# Nanobody mutations at the surface of a Hydrogenophaga Hpt domain

An aspartate near the start of a helix marks the site studied here on the target, an Hpt domain-containing protein from Hydrogenophaga. Beside it lies a helical surface rich in leucine, isoleucine and valine. All structures and binding outcomes described here are computed predictions, not measurements.

Target sequence: MFDPSKLELLIGPAPDAQRHVLEKLVEELRAALPAMQQACQENQWQVVQNYAHKYRGTSAVVGASSCAEVLGLLEHAIIVSETQPVPQLLASLNEAIANFEHAVIVHLQTLGALNERPDNH

Starting nanobody: EVQLVESGGGLVQPGGSLRLSCTASGMIIGDKPVGWYRQAPGNQRELAATINNRGRANYADSVKGRFTISRDKNTVYLQMNSLKPEDTAVYYCHLIVFYGLLDFRHYWGQGTQVTVSS

In silico complex, binder last:
Amino acid sequence: MFDPSKLELLIGPAPDAQRHVLEKLVEELRAALPAMQQACQENQWQVVQNYAHKYRGTSAVVGASSCAEVLGLLEHAIIVSETQPVPQLLASLNEAIANFEHAVIVHLQTLGALNERPDNH
Amino acid sequence: EVQLVESGGGLVQPGGSLRLSCTASGMIIGDKPVGWYRQAPGNQRELAATINNRGRANYADSVKGRFTISRDKNTVYLQMNSLKPEDTAVYYCHLIVFYGLLDFRHYWGQGTQVTVSS
């Protein structure tokens, strides 16, 4: 789902740096999924593979482990020309992104609660 | 070439105050998020305070109520009040510049020594 220790090792504990990376990755994954779905419908497997390759690496480094796993399966399926499962893998990716986004919201709330100065305004 | 420079460290009695400054050469800090870190001998570097692009601050529990981070256009300040011997450390100014999601650079200053001695 999400391993926050990887991100902390990469950019440190500062909440704003973590928010920047996490929110941007969620945004990019949510934009990439419909592009991959459309490419799949049009049998543009190289396009699907290019997205899967890019975001597998990004997801793994950031700690979005479930996203990275599904993206790896997508990439592998295309590399070995066994593309029948790709529509189901894209459905699994949609669920993995939703779960990752939820975990990010919880994580950032925890960071804010621990490090934010008291401010009612 | 970007360089961060800290100043304002020194020797102070417990209960005293110091004000640290961080400036940059080769770039304008502007509203970029900035962090103050500290490292006592034998310890790992720890985050003490941050200020974000909107001027909101976050503090480690160990310094809350005693330290205040603030900034103007090109300088970030750390006002340290009610200093304790456990605040003795080298204090570093730090920022991250993002060029892409995983394309970023850390910039650290050389550090300024703060010694709180009874």

Numbering is sequential along each chain and follows no antibody scheme. Every mutation is in the binder, and each variant is compared with the baseline, the best design so far.

## 1. N52S

Binder N52, in CDR2, rests against target D16. N52S appears to have no effect on predicted binding and is not kept. S52 hydrogen-bonds to D16 through its backbone, which suggests that the amide side chain is dispensable.

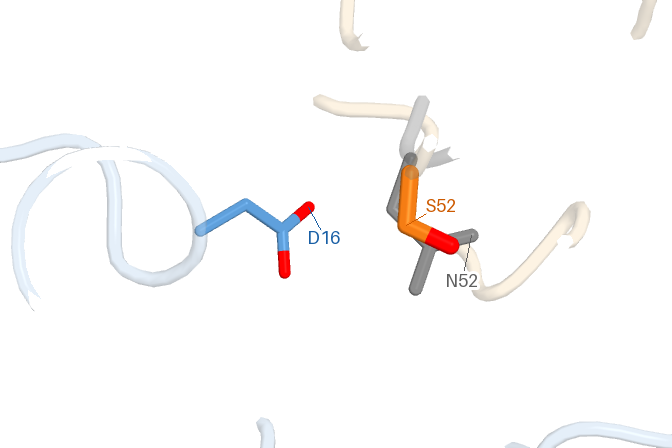
N52S beside target D16, with the old side chain in gray, the new one in orange and the target in blue. Each close-up shows one of several predicted models, with close polar atoms joined by dashes; some don't hold up in repeat predictions, and the text doesn't count them.

## 2. H106S

In CDR3, H106 hydrogen-bonds to the backbone of target L10 and lies against target I11. The modelled H106S complex is likely far looser than the baseline, which stands. The binder can no longer be placed reliably. Serine is probably too short to supply either the hydrogen bond or the ring's packing.

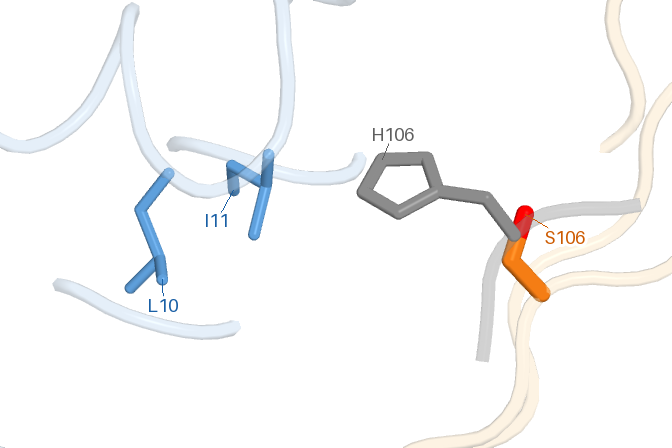
H106S with target L10 and I11.

## 3. T50I and F98S

T50 in CDR2 grazes target A14 and P15, while F98 in CDR3 sits against target A17, H20 and V21. The T50I/F98S form is predicted to perform far worse than the baseline and is dropped. No dependable binding geometry emerges. Losing the aromatic ring is a plausible cause, but this variant cannot separate the two mutations.

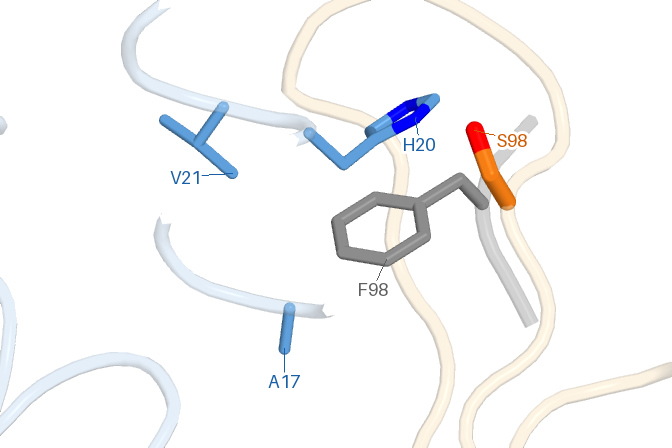
F98S laid onto the earlier design's pose, with target A17, H20 and V21.

## 4. R54K

R54 in CDR2 has no lasting contact with the target. The prediction for R54K is probably no real difference in affinity, so arginine stays. Lysine is equally unengaged, consistent with an exposed position. Elsewhere, binder R56 meets target E116, and binder F98 loses target A17.

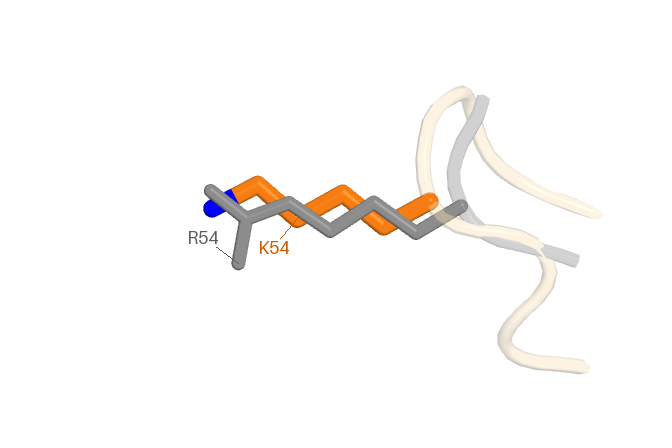
R54K, with no target residue near enough to draw.

## 5. Y59F and L102R

Y59 in CDR2 makes no consistent contact, whereas L102 in CDR3 leans on target T58 and V61. Together, Y59F and L102R appear to impair predicted binding severely, and neither is retained. The variant has no well-defined bound position. A charge on a largely nonpolar patch may be responsible, although Y59F could contribute.

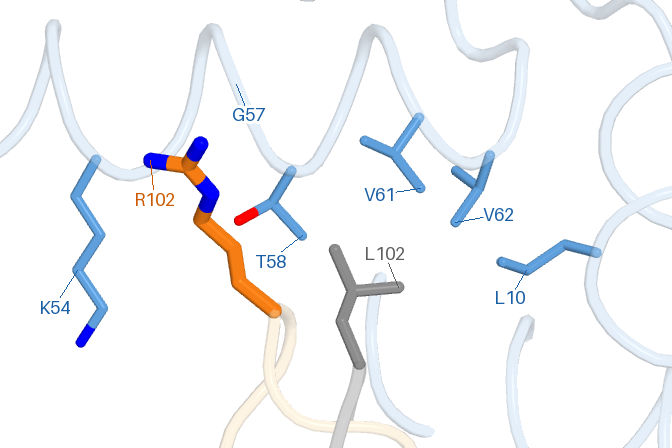
L102R among target L10, K54, G57, T58, V61 and V62.

## 6. P33F

P33 in CDR1 touches target D16. The modelled complex bearing P33F is likely tighter, and this variant becomes the baseline. F33 keeps the D16 contact and extends to target A17 and H20. The larger ring probably helps by covering helix surface that proline cannot reach.

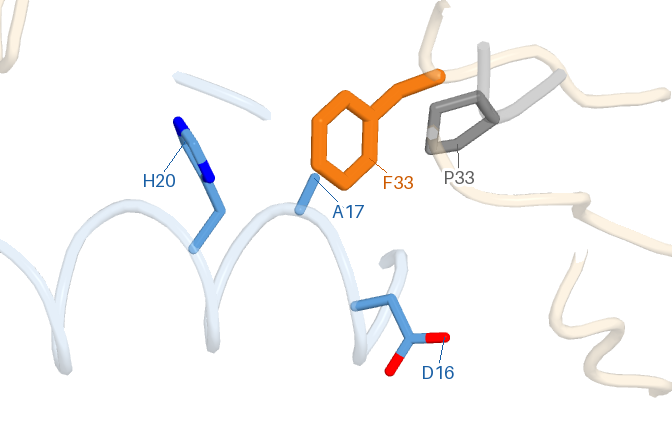
P33F with target D16, A17 and H20.

## 7. L102Y

Binder L102 contacts target T58 and V61. The L102Y form is predicted to perform worse than the baseline, so leucine remains. Tyrosine keeps target T58 and exchanges V61 for V21, L25 and V62. Its neighbour, binder L101, loses target L25 and T58 while gaining H20, and framework L47 loses target A14. The bulky ring seems to crowd L101 out of its place.

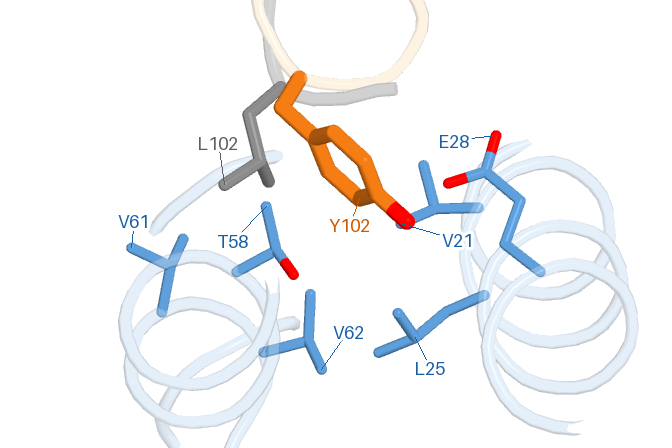
L102Y with target V21, L25, E28, T58, V61 and V62.

## 8. F104E

F104 in CDR3 covers target L10 and I11. F104E probably makes no real difference to computed affinity and is not adopted. Glutamate retains only the I11 contact. Binder L102 gains target V62, while binder I96 and L101 lose target I11 and V21, respectively. Position 104 may be exposed enough for the carboxylate to stay in water while its carbon stem packs.

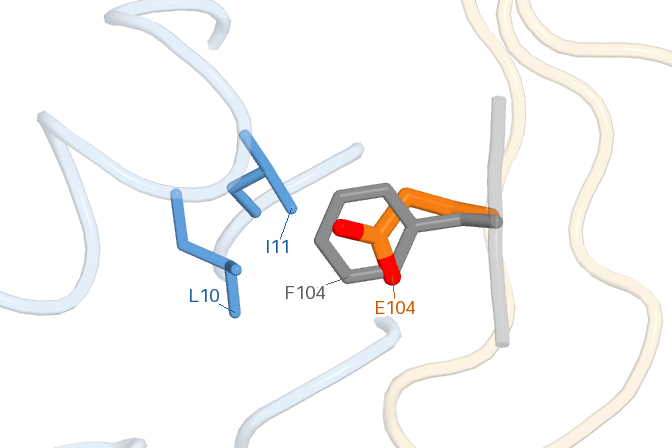
F104E with target L10 and I11.

## 9. R54H and L101E

Binder R54 has no stable partner, but L101 in CDR3 nestles among target V21, K24, L25 and T58. R54H with L101E appears to weaken predicted binding greatly, and the pair is discarded. No reliable arrangement of the complex results. Burying a carboxylate may cost more than the nearby target K24 can repay, though the effect of R54H is not separated.

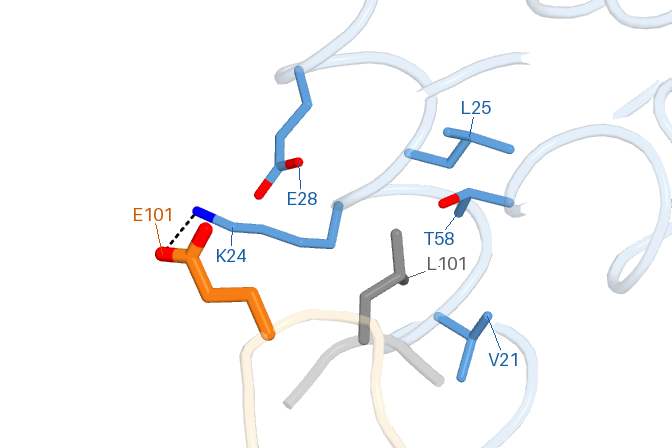
L101E with target V21, K24, L25, E28 and T58.

## 10. N52S and A57P

In the current baseline, binder N52 both touches and hydrogen-bonds to target D16, and A57, also in CDR2, brushes target R117. The modelled N52S/A57P complex is likely tighter, and both mutations join P33F in the baseline.

S52 still touches D16, and P57 makes no lasting contact. Binder R56 now lies against target A113 and hydrogen-bonds to the backbones of target G112 and A113, while binder I96 eases away from target I11. Proline may stiffen the loop in a shape that presents R56. However, N52S alone was neutral on a different baseline and A57P is untested alone, so the gain belongs to the pair.

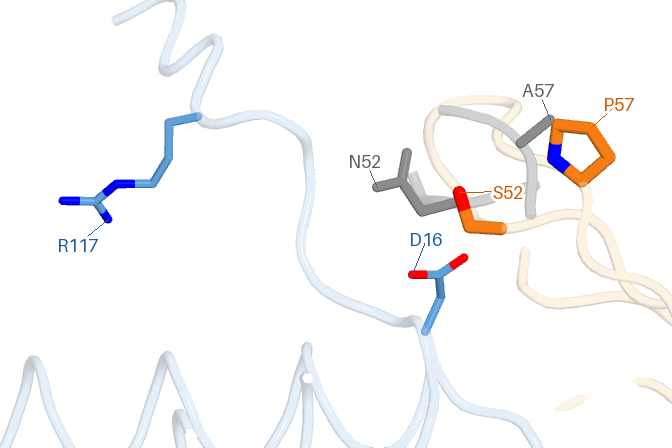
N52S and A57P with target D16 and R117.

## 11. T50V and F98Y

Binder T50 now rests on target A14, and binder F98 on target I11, H20 and V21. The T50V/F98Y form is predicted to perform far worse than the baseline and is rejected. V50 only skims A14, Y98 keeps H20 and V21 but loses I11, and binder R56 no longer packs against target A113. The added hydroxyl may fit poorly on this nonpolar surface, but the loss of threonine's hydroxyl could also matter.

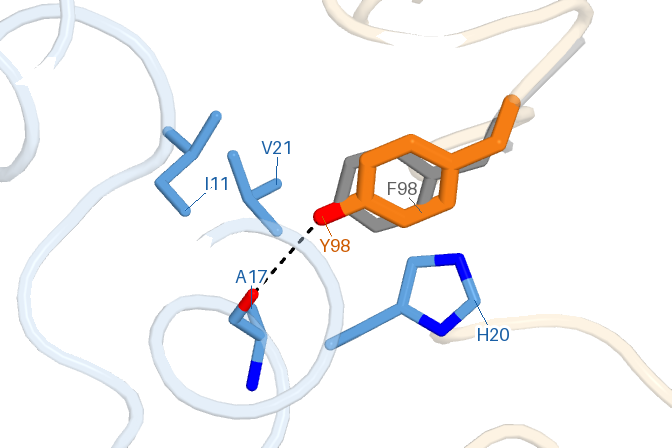
F98Y with target I11, A17, H20 and V21.

## 12. R54K

Binder R54 still lacks a steady contact in the altered CDR2. The expected result of R54K is probably no real change in affinity, and the baseline stands. Lysine also stays free of the target, again suggesting that either positive side chain serves.

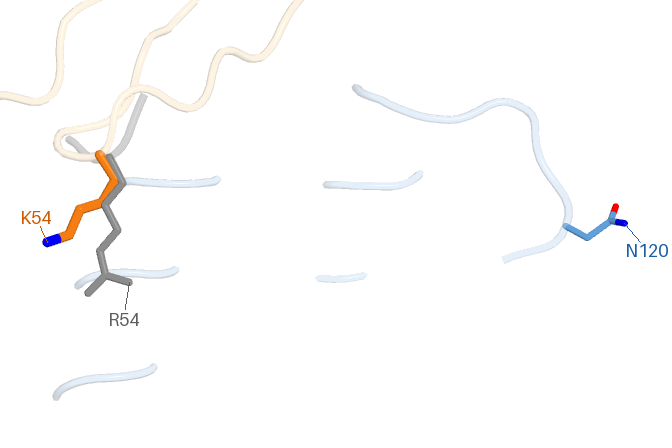
R54K with target N120.

## 13. N58W

N58 in CDR2 lies against target P15. N58W appears to leave predicted binding unchanged and is not carried forward. Tryptophan touches the same proline, and binder R54 picks up target D119. The large ring finds no further partner, so much of it probably faces solvent.

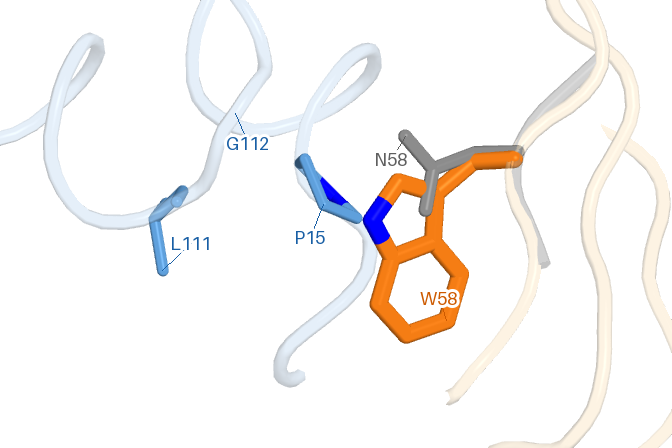
N58W with target P15, L111 and G112.

## 14. N58T

N58T places a small, branched side chain at the same binder contact with target P15. The modelled complex is likely no different from the baseline, and asparagine stays. Threonine preserves the P15 contact, although binder R56 loses its hydrogen bond to the backbone of target A113. Packing against this proline seems to demand no particular size.

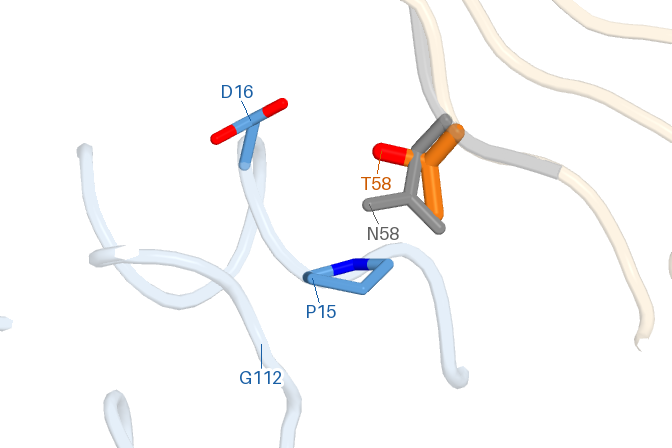
N58T with target P15, D16 and G112.

## 15. F98S

F98S, now made alone, removes the binder ring that spans target I11, H20 and V21. This form is predicted to perform far worse than the baseline, so phenylalanine is retained. Serine holds no steady contact, and target V21 loses binder L101 while gaining binder F104. The ring probably fills a central hydrophobic space, and its removal could be enough to explain variant 3.

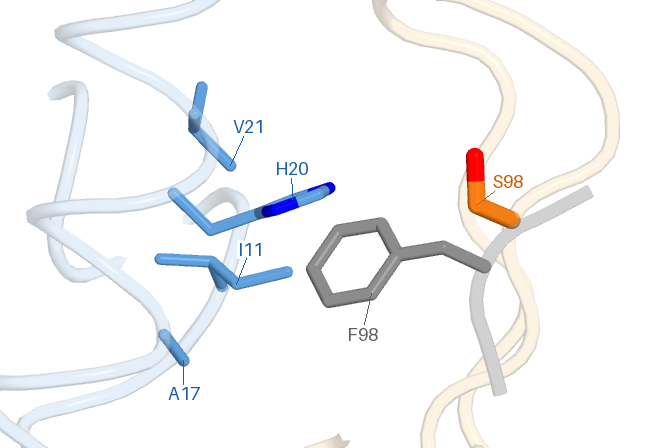
F98S with target I11, A17, H20 and V21.

## 16. I96L

I96 in CDR3 makes only glancing contact with target I11 and A17. The prediction for I96L is probably a gain in affinity, and it enters the baseline. Leucine touches the same residues just as lightly, so the contacts do not explain the improvement.

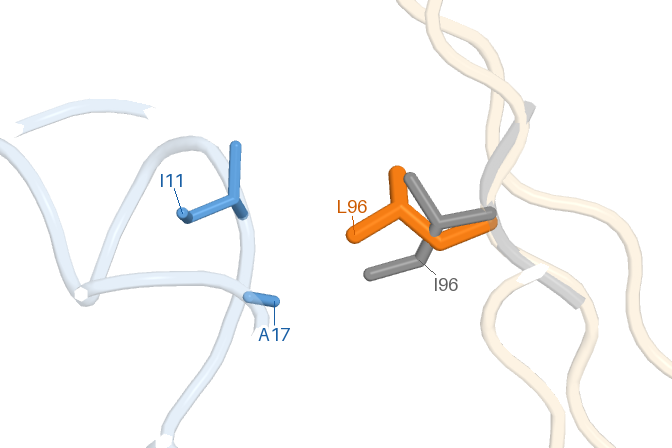
I96L with target I11 and A17.

## The resulting design

The best design overall carries P33F, N52S, A57P and I96L. It is predicted to bind far better than the starting nanobody, and its interface is modelled with confidence.

Final sequence: EVQLVESGGGLVQPGGSLRLSCTASGMIIGDKFVGWYRQAPGNQRELAATISNRGRPNYADSVKGRFTISRDKNTVYLQMNSLKPEDTAVYYCHLLVFYGLLDFRHYWGQGTQVTVSS

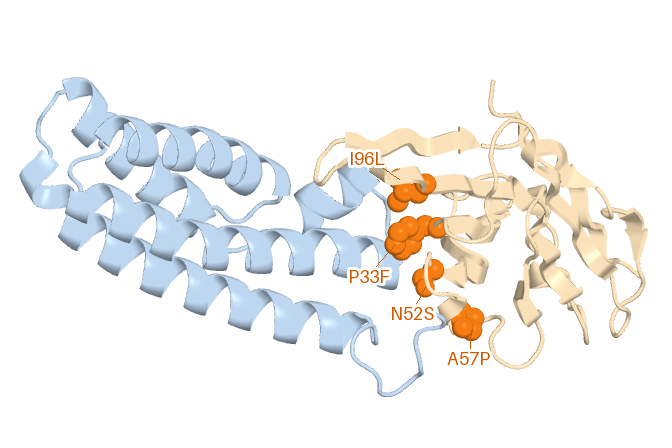
The whole final complex, with the target in pale blue, the binder in pale orange and the side chains that differ from the start as orange spheres.

## What this target wants from a binder

The predictions favor a hydrophobic CDR3 across target I11, V21, L25, T58 and V61. That means phenylalanine at binder position 98 and leucines at 101 and 102, although the evidence for 101 comes from a paired mutation. They also favor binder H106, which reaches the backbone of target L10, and leucine over isoleucine at binder position 96.

Around target D16, the favored binder has an aromatic ring at 33 and the S52/P57 pair. In the final model, binder R56 forms a salt bridge with D16 and hydrogen-bonds to the target backbone at G112 and A113. Binder positions 54, 58 and 104 tolerate the single mutations tried, without benefit.

The predictions argue against shrinking binder F98 or H106 to serine, or enlarging L102 to tyrosine. Less certainly, because each came with a second mutation, they disfavor a charge at 101 or 102 and a ring hydroxyl at 98.